# Reshaping a nanobody against a putative bacterial restriction endonuclease

The target is a bacterial putative restriction endonuclease domain-containing protein: MAYFDVAPDLVVEVLSPDDRAVDLNQKLREYFEIGVHLVWVADPEARVVSAYRSLTDIREFDASATLPGDDVLPGFEVAVGSLFEE

The starting binder is a 123-residue nanobody: QVQLQESGGGLVQAGGSLRLSCTTSGLTSILSTISWFRQAPGEEREFVGAINIKLGLTDYADSVKGRFTISRDNAKNTFYLQMNSLKTEDTAVYYCAARDKSSYSGRYAVNYWGQGTQVTVSS

The two are predicted to dock like this:
Amino acid sequence: MAYFDVAPDLVVEVLSPDDRAVDLNQKLREYFEIGVHLVWVADPEARVVSAYRSLTDIREFDASATLPGDDVLPGFEVAVGSLFEE
Amino acid sequence: QVQLQESGGGLVQAGGSLRLSCTTSGLTSILSTISWFRQAPGEEREFVGAINIKLGLTDYADSVKGRFTISRDNAKNTFYLQMNSLKTEDTAVYYCAARDKSSYSGRYAVNYWGQGTQVTVSS
């Protein structure tokens, strides 16, 4: 993975069936170590987005919820269910 | 309903070790984080550390970093606080705490509290 010279405010990870938890854990540690403010982890099988503000500060948004951009993407919001429709 | 029950508190000499347990029960699928707090007499409750239930990632207060470790059992119904190299200033009532997945949270936000278990570190 290539780092930016300046940490991004938001990172989005989309899980695949082959992803391992230990690999996600390492990515999350690295993102917060470099100063990323918010990480969204989308799980298409569970139809859930988990929003991390730190390794232990997590909010979960299921398919019935609206995912907000908070202070990182002001005014942005999206229905979680719509992210997983075809 | 979520219930948290601590155990394992007691008297230990400085430099010693102690392991606390937090058993979770009820509708535990709604939980995102298990945390430990402590409170010495006359003081505010103080954050000790937390574990991300889904991924097992941990975070600790600076005062305990390197000495305390949070872990969980294979059944994921019990969480542990391993306390090593204990000091007299670690004397406190230790609380297990939990946050749910859908609430607003900060590092110190808590939805559920245990009853507390006393840890006394003697010199």

The site centers on the target's stretch from Ala51 to Glu60, where two strands are joined by a turn at Leu55 and Thr56. Beside it, a target helix presents Leu24, Asn25, Leu28 and Arg29. Numbering is sequential along each chain and follows no antibody scheme.

All structures and outcomes here are computed, and none comes from a measurement. Each design makes changes to the incumbent, the best binder so far.

## D59L

Problem: Binder Asp59, in CDR2, only grazes target Thr56. What happens with leucine there?

Solution: Predicted affinity falls steeply, and no reliable complex emerges. A greasy side chain probably suits this polar turn poorly.

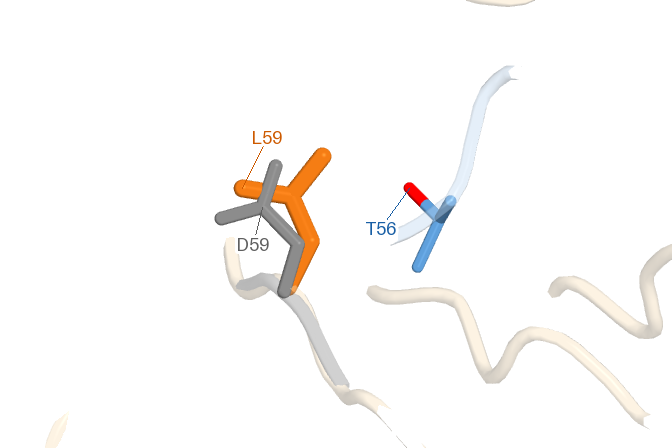
D59L overlaid on the incumbent's pose near target Thr56, with the old side chain gray, the new one orange and target residues blue. Only one of the repeated predictions is pictured each time, with dashes for its possible hydrogen bonds; the discussion ignores those that don't recur across predictions.

## K101E

Problem: In CDR3, Lys101 rests against target Glu60, forming a salt bridge and a backbone-to-backbone hydrogen bond. How does glutamate fare?

Solution: It badly underperforms in silico and cannot be placed with confidence. The likely cause is repulsion between two carboxylates.

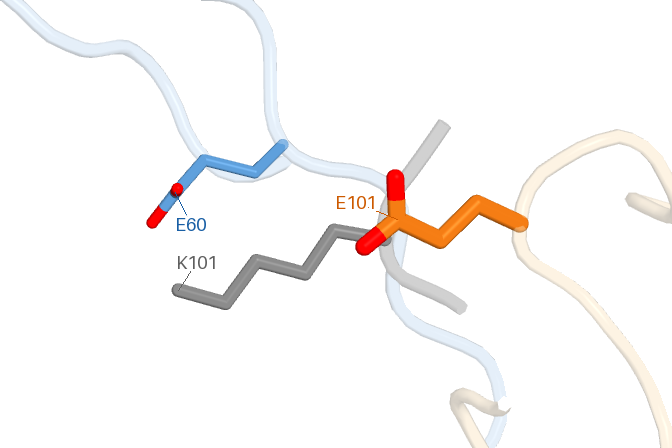
K101E beside target Glu60.

## G106K

Problem: Gly106 in CDR3 brushes target Asp57. What does lysine do here?

Solution: Predicted affinity falls, and the binding mode becomes uncertain. Despite the nearby negative charge, the loop may need glycine's small size or backbone freedom.

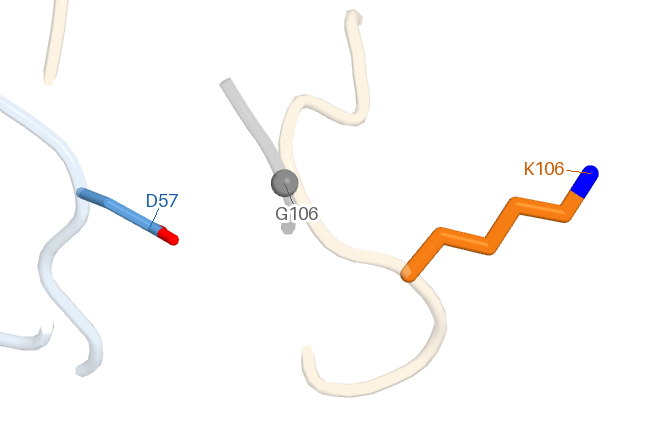
G106K overlaid on the incumbent's pose near target Asp57.

## L55N

Problem: Binder Leu55, in CDR2, lies against target Leu24 and Tyr52, while its backbone hydrogen-bonds to target Asn25. How does asparagine compare?

Solution: Predicted affinity is about the same, so the incumbent stays. Asn55 keeps the backbone bond, leans on target Asn25 and hydrogen-bonds to target Tyr52, while binder Arg99 loses its bond to target Thr56. The new polar contact may offset the losses.

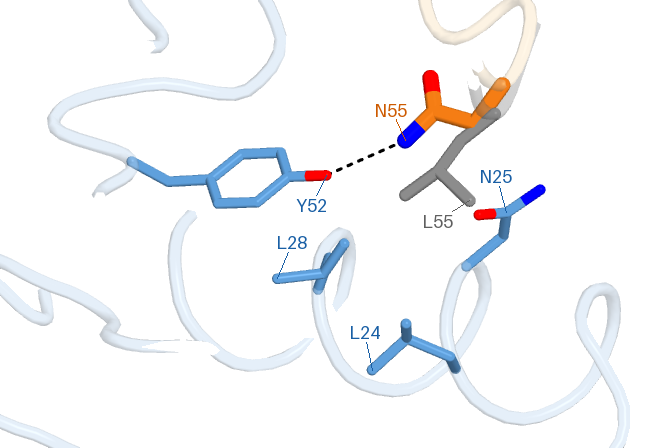
L55N among target Leu24, Asn25, Leu28 and Tyr52.

## D59E

Problem: Binder Asp59 scarcely reaches target Thr56. What follows from changing it to glutamate?

Solution: Predicted affinity rises, and this design becomes the incumbent. Glu59 hydrogen-bonds to target Ser54 and Thr56, including the latter's backbone, and nestles against target Leu55 and Thr56. The extra methylene apparently brings the carboxylate within reach of the turn's hydrogen-bond donors, which leucine could not satisfy.

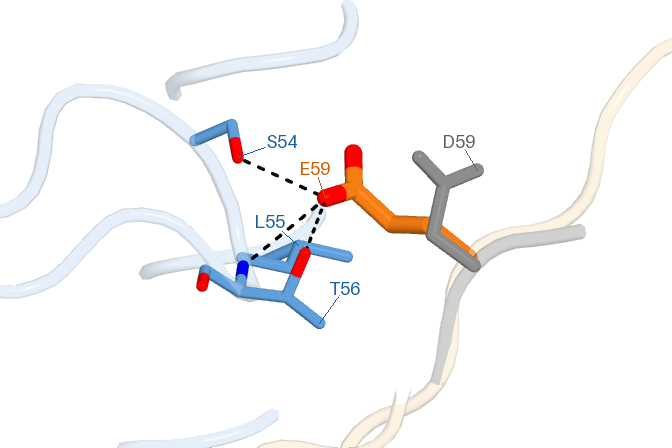
D59E with target Ser54, Leu55 and Thr56.

## K101N

Problem: In this incumbent, binder Lys101 touches target Glu60 and shares a backbone hydrogen bond with it, without a salt bridge. What is the effect of asparagine?

Solution: The design underperforms in silico. Asn101 still touches target Glu60, but the backbone bond is gone. Lysine's length and charge may help align the two backbones.

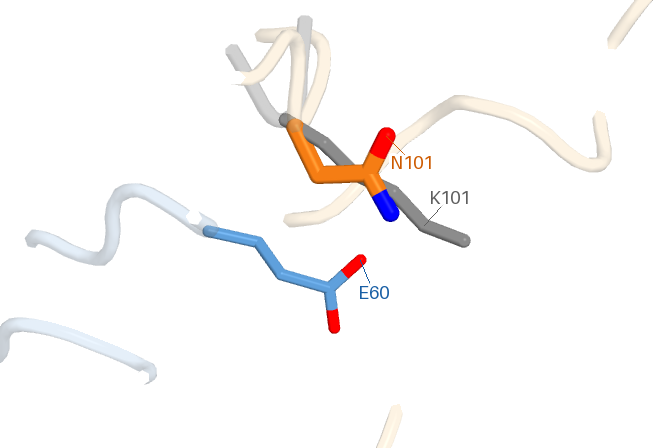
K101N beside target Glu60.

## K101E on the Glu59 background

Problem: Binder Lys101 still lies against target Glu60, backbone bonded to backbone. How does glutamate behave now that the binder carries Glu59?

Solution: Predicted affinity again falls sharply, with no dependable pose. The penalty exceeds that of neutral asparagine, which fits charge repulsion.

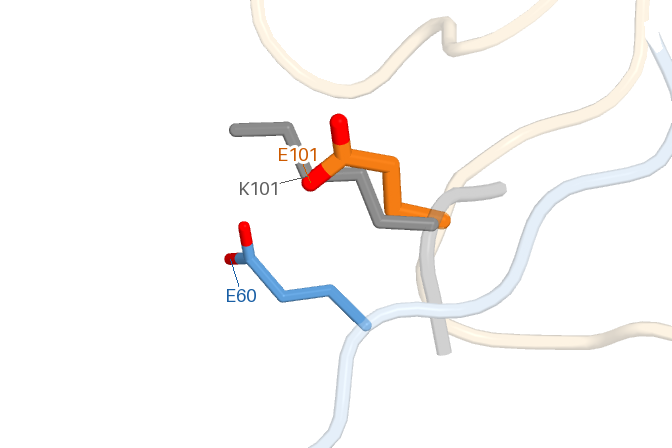
K101E next to target Glu60.

## N52W

Problem: Asn52 in CDR2 hydrogen-bonds to the backbone of target Leu55 and contacts target Ile58. What if it becomes tryptophan?

Solution: This design underperforms in silico by a wide margin, and its placement is unresolved. The large ring probably crowds the turn and sacrifices the hydrogen bond.

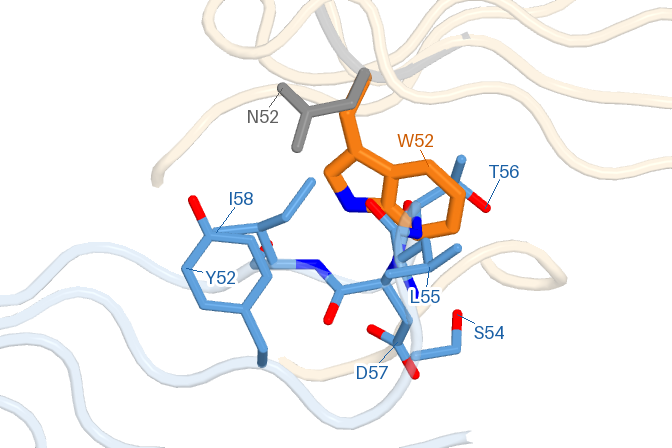
N52W overlaid on the incumbent's pose, with target Tyr52 and Ser54 through Ile58.

## E59D+S102N+S105N

Problem: Binder Glu59 bonds to target Ser54 and Thr56. In CDR3, Ser102 skims target Arg59 and Glu60, and Ser105 hydrogen-bonds to target Asp57. How do an aspartate and two asparagines fare?

Solution: Predicted affinity falls. All three new residues make only glancing contact, although binder Lys101 regains its salt bridge to target Glu60. Lost hydrogen bonds are a plausible cause, but the changes cannot be separated here.

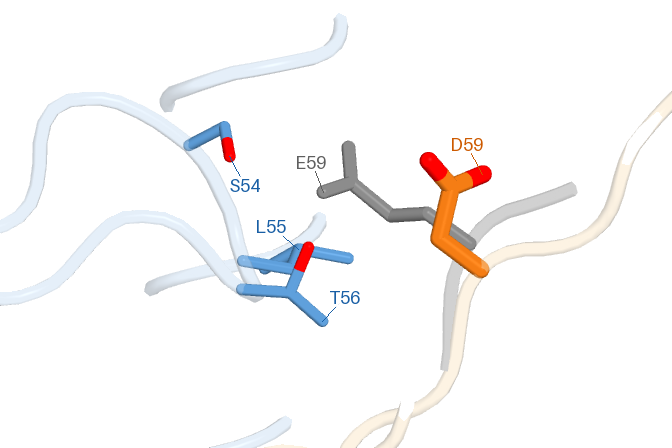
E59D with target Ser54, Leu55 and Thr56.

## L57F

Problem: Leu57 in CDR2 sits among target Asn25, Leu28, Arg29 and Leu55. What does phenylalanine do there?

Solution: A large fall in predicted affinity follows, with no convincing complex. The space between helix and turn may be too tight for a rigid ring.

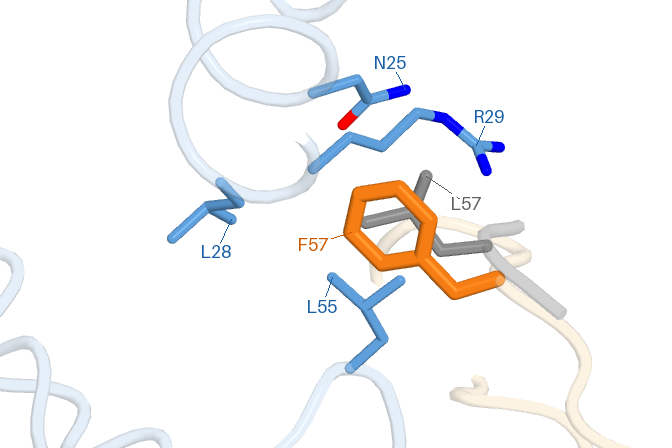
L57F among target Asn25, Leu28, Arg29 and Leu55.

## S105F

Problem: Binder Ser105 hydrogen-bonds to target Asp57. What happens when phenylalanine replaces it?

Solution: The design outperforms the incumbent in silico and takes its place. Phe105 lies across target Ala51, Arg53, Asp57, Ile58 and Arg59, and the backbone of binder Ser103 gains a bond to target Arg59. Even charged residues offer carbon surfaces to a ring, and covering them probably outweighs the lost hydrogen bond.

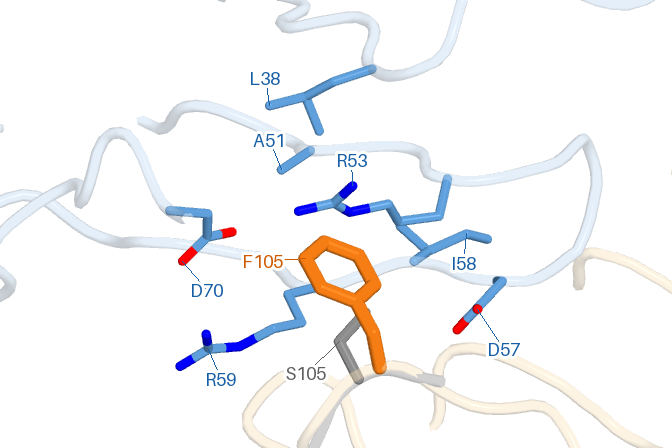
S105F with target Leu38, Ala51, Arg53, Asp57, Ile58, Arg59 and Asp70.

## I51Y+Y104P+A109N

Problem: Ile51 in CDR2 grazes target Thr56. In CDR3, Tyr104 now only brushes target Arg59, and Ala109 has no lasting target contact. What do tyrosine, proline and asparagine do together?

Solution: Predicted affinity rises, and all three changes carry forward. The new residues touch the target no more than the old ones, but binder Lys54 gains a salt bridge to target Glu60, and binder Phe105 reaches target Tyr52. An indirect effect on loop shape is possible, though no single change can be credited.

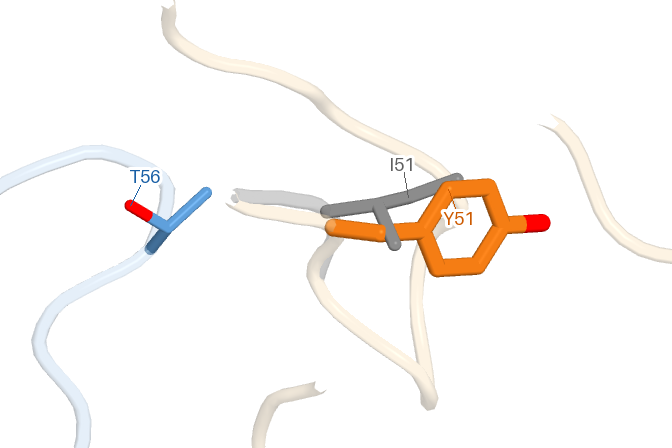
I51Y near target Thr56.

## Y51I+E59D+F105S

Problem: Binder Tyr51 skims target Thr56, binder Glu59 bonds to the turn, and binder Phe105 covers both strands and target Leu38. What if all three revert?

Solution: The result underperforms in silico. Ile51 remains peripheral, Asp59 touches target Thr56 without hydrogen bonds, and Ser105 hardly meets the strands. Binder Lys54 loses its salt bridge, while binder Ser102 gains a backbone bond to target Arg59. The earlier single changes suggest that positions 59 and 105 account for much of the loss.

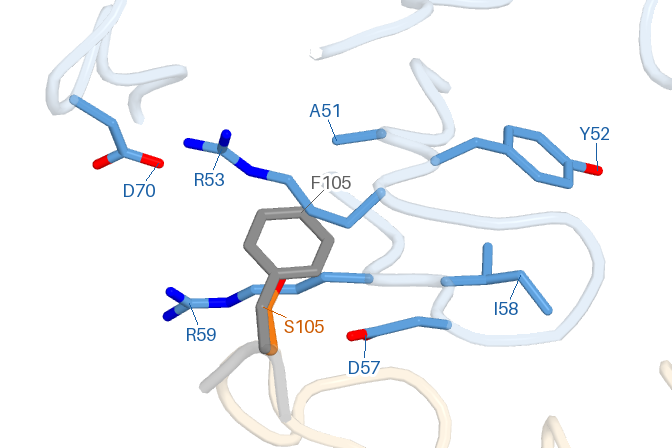
F105S with target Ala51, Tyr52, Arg53, Asp57, Ile58, Arg59 and Asp70.

## S32P+E59R+S103I

Problem: Ser32 in CDR1 brushes target Ile58, binder Glu59 bonds to target Ser54, Leu55 and Thr56, and binder Ser103 bonds through its backbone to target Arg59. How do proline, arginine and isoleucine fare?

Solution: Predicted affinity falls a long way, leaving no trustworthy pose. Arginine cannot accept hydrogen bonds as glutamate does, which makes it a suspect, but either companion change could contribute.

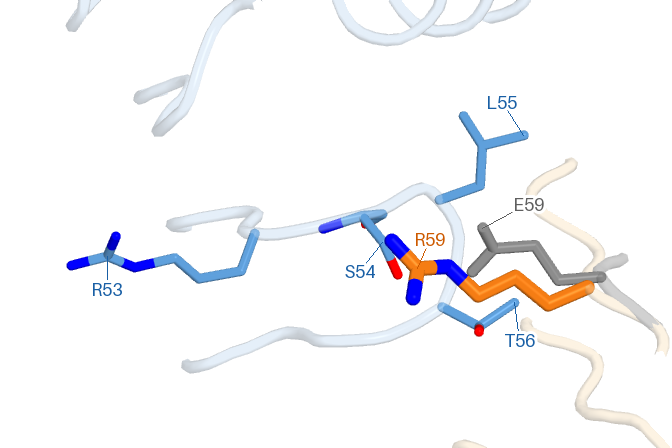
E59R overlaid on the incumbent's pose, with target Arg53 through Thr56.

## R99K

Problem: Arg99 in CDR3 forms a salt bridge with target Asp57 and bonds to the backbone of target Ile58. How does lysine compare?

Solution: The two designs are roughly level in silico, and arginine stays. Lys99 keeps the salt bridge without the backbone bond, suggesting that charge matters most here.

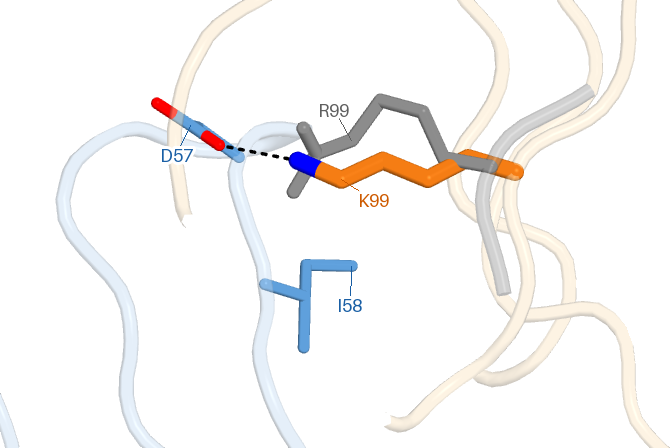
R99K with target Asp57 and Ile58.

## T58P

Problem: Thr58 in CDR2 lightly touches target Leu55 and Thr56. What does proline do?

Solution: It lowers predicted affinity. Pro58 makes the same faint contacts, but binder Lys54 loses its salt bridge and binder Leu55 parts from target Leu24. Proline's constrained backbone may distort CDR2.

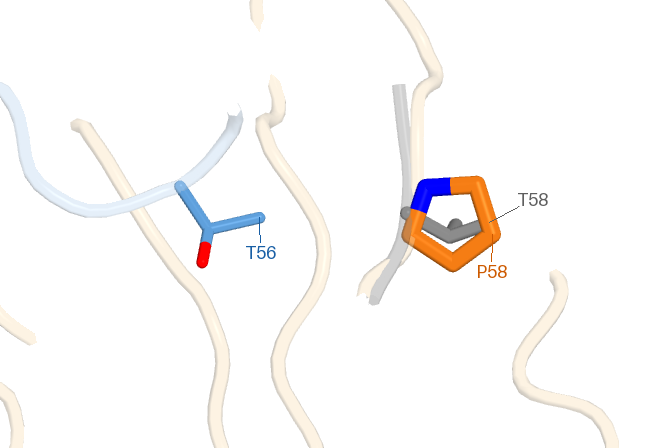
T58P near target Thr56.

## What the target wants from a binder

The best design carries I51Y+D59E+Y104P+S105F+A109N and far outperforms the start in silico, with a confidently predicted interface.

Its sequence is: QVQLQESGGGLVQAGGSLRLSCTTSGLTSILSTISWFRQAPGEEREFVGAYNIKLGLTEYADSVKGRFTISRDNAKNTFYLQMNSLKTEDTAVYYCAARDKSSPFGRYNVNYWGQGTQVTVSS

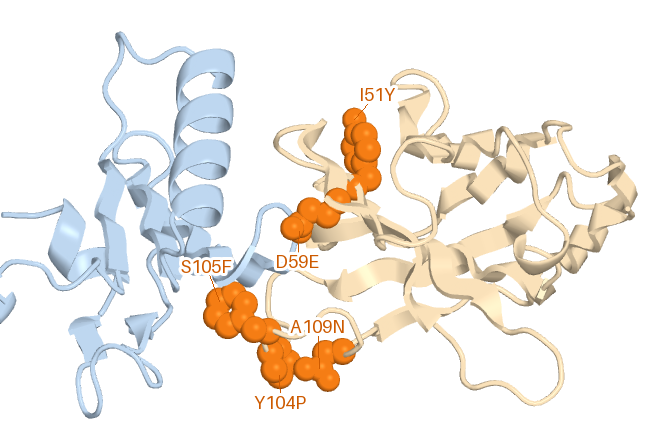
The final complex, with the target pale blue, the binder pale orange and side chains that differ from the start as orange spheres.

The predictions favor a binder that grips the target's turn with hydrogen bonds, using a long acidic side chain at binder position 59 and a compact polar one at 52, supported by Thr33. Against the helix they favor leucine at binder position 57, while 55 accepts leucine or asparagine.

Along the strands, they favor phenylalanine at binder position 105 and glycine at 106, whose backbone bonds to target Asp57 in the final model. Positive side chains suit the target's acids, with arginine or lysine at binder position 99 facing target Asp57, and binder Lys54 and Lys101 facing target Glu60.

On the binder, the predictions disfavor negative charge at 101, leucine at 59, bulky rings at 52 or 57, lysine at 106 and proline at 58.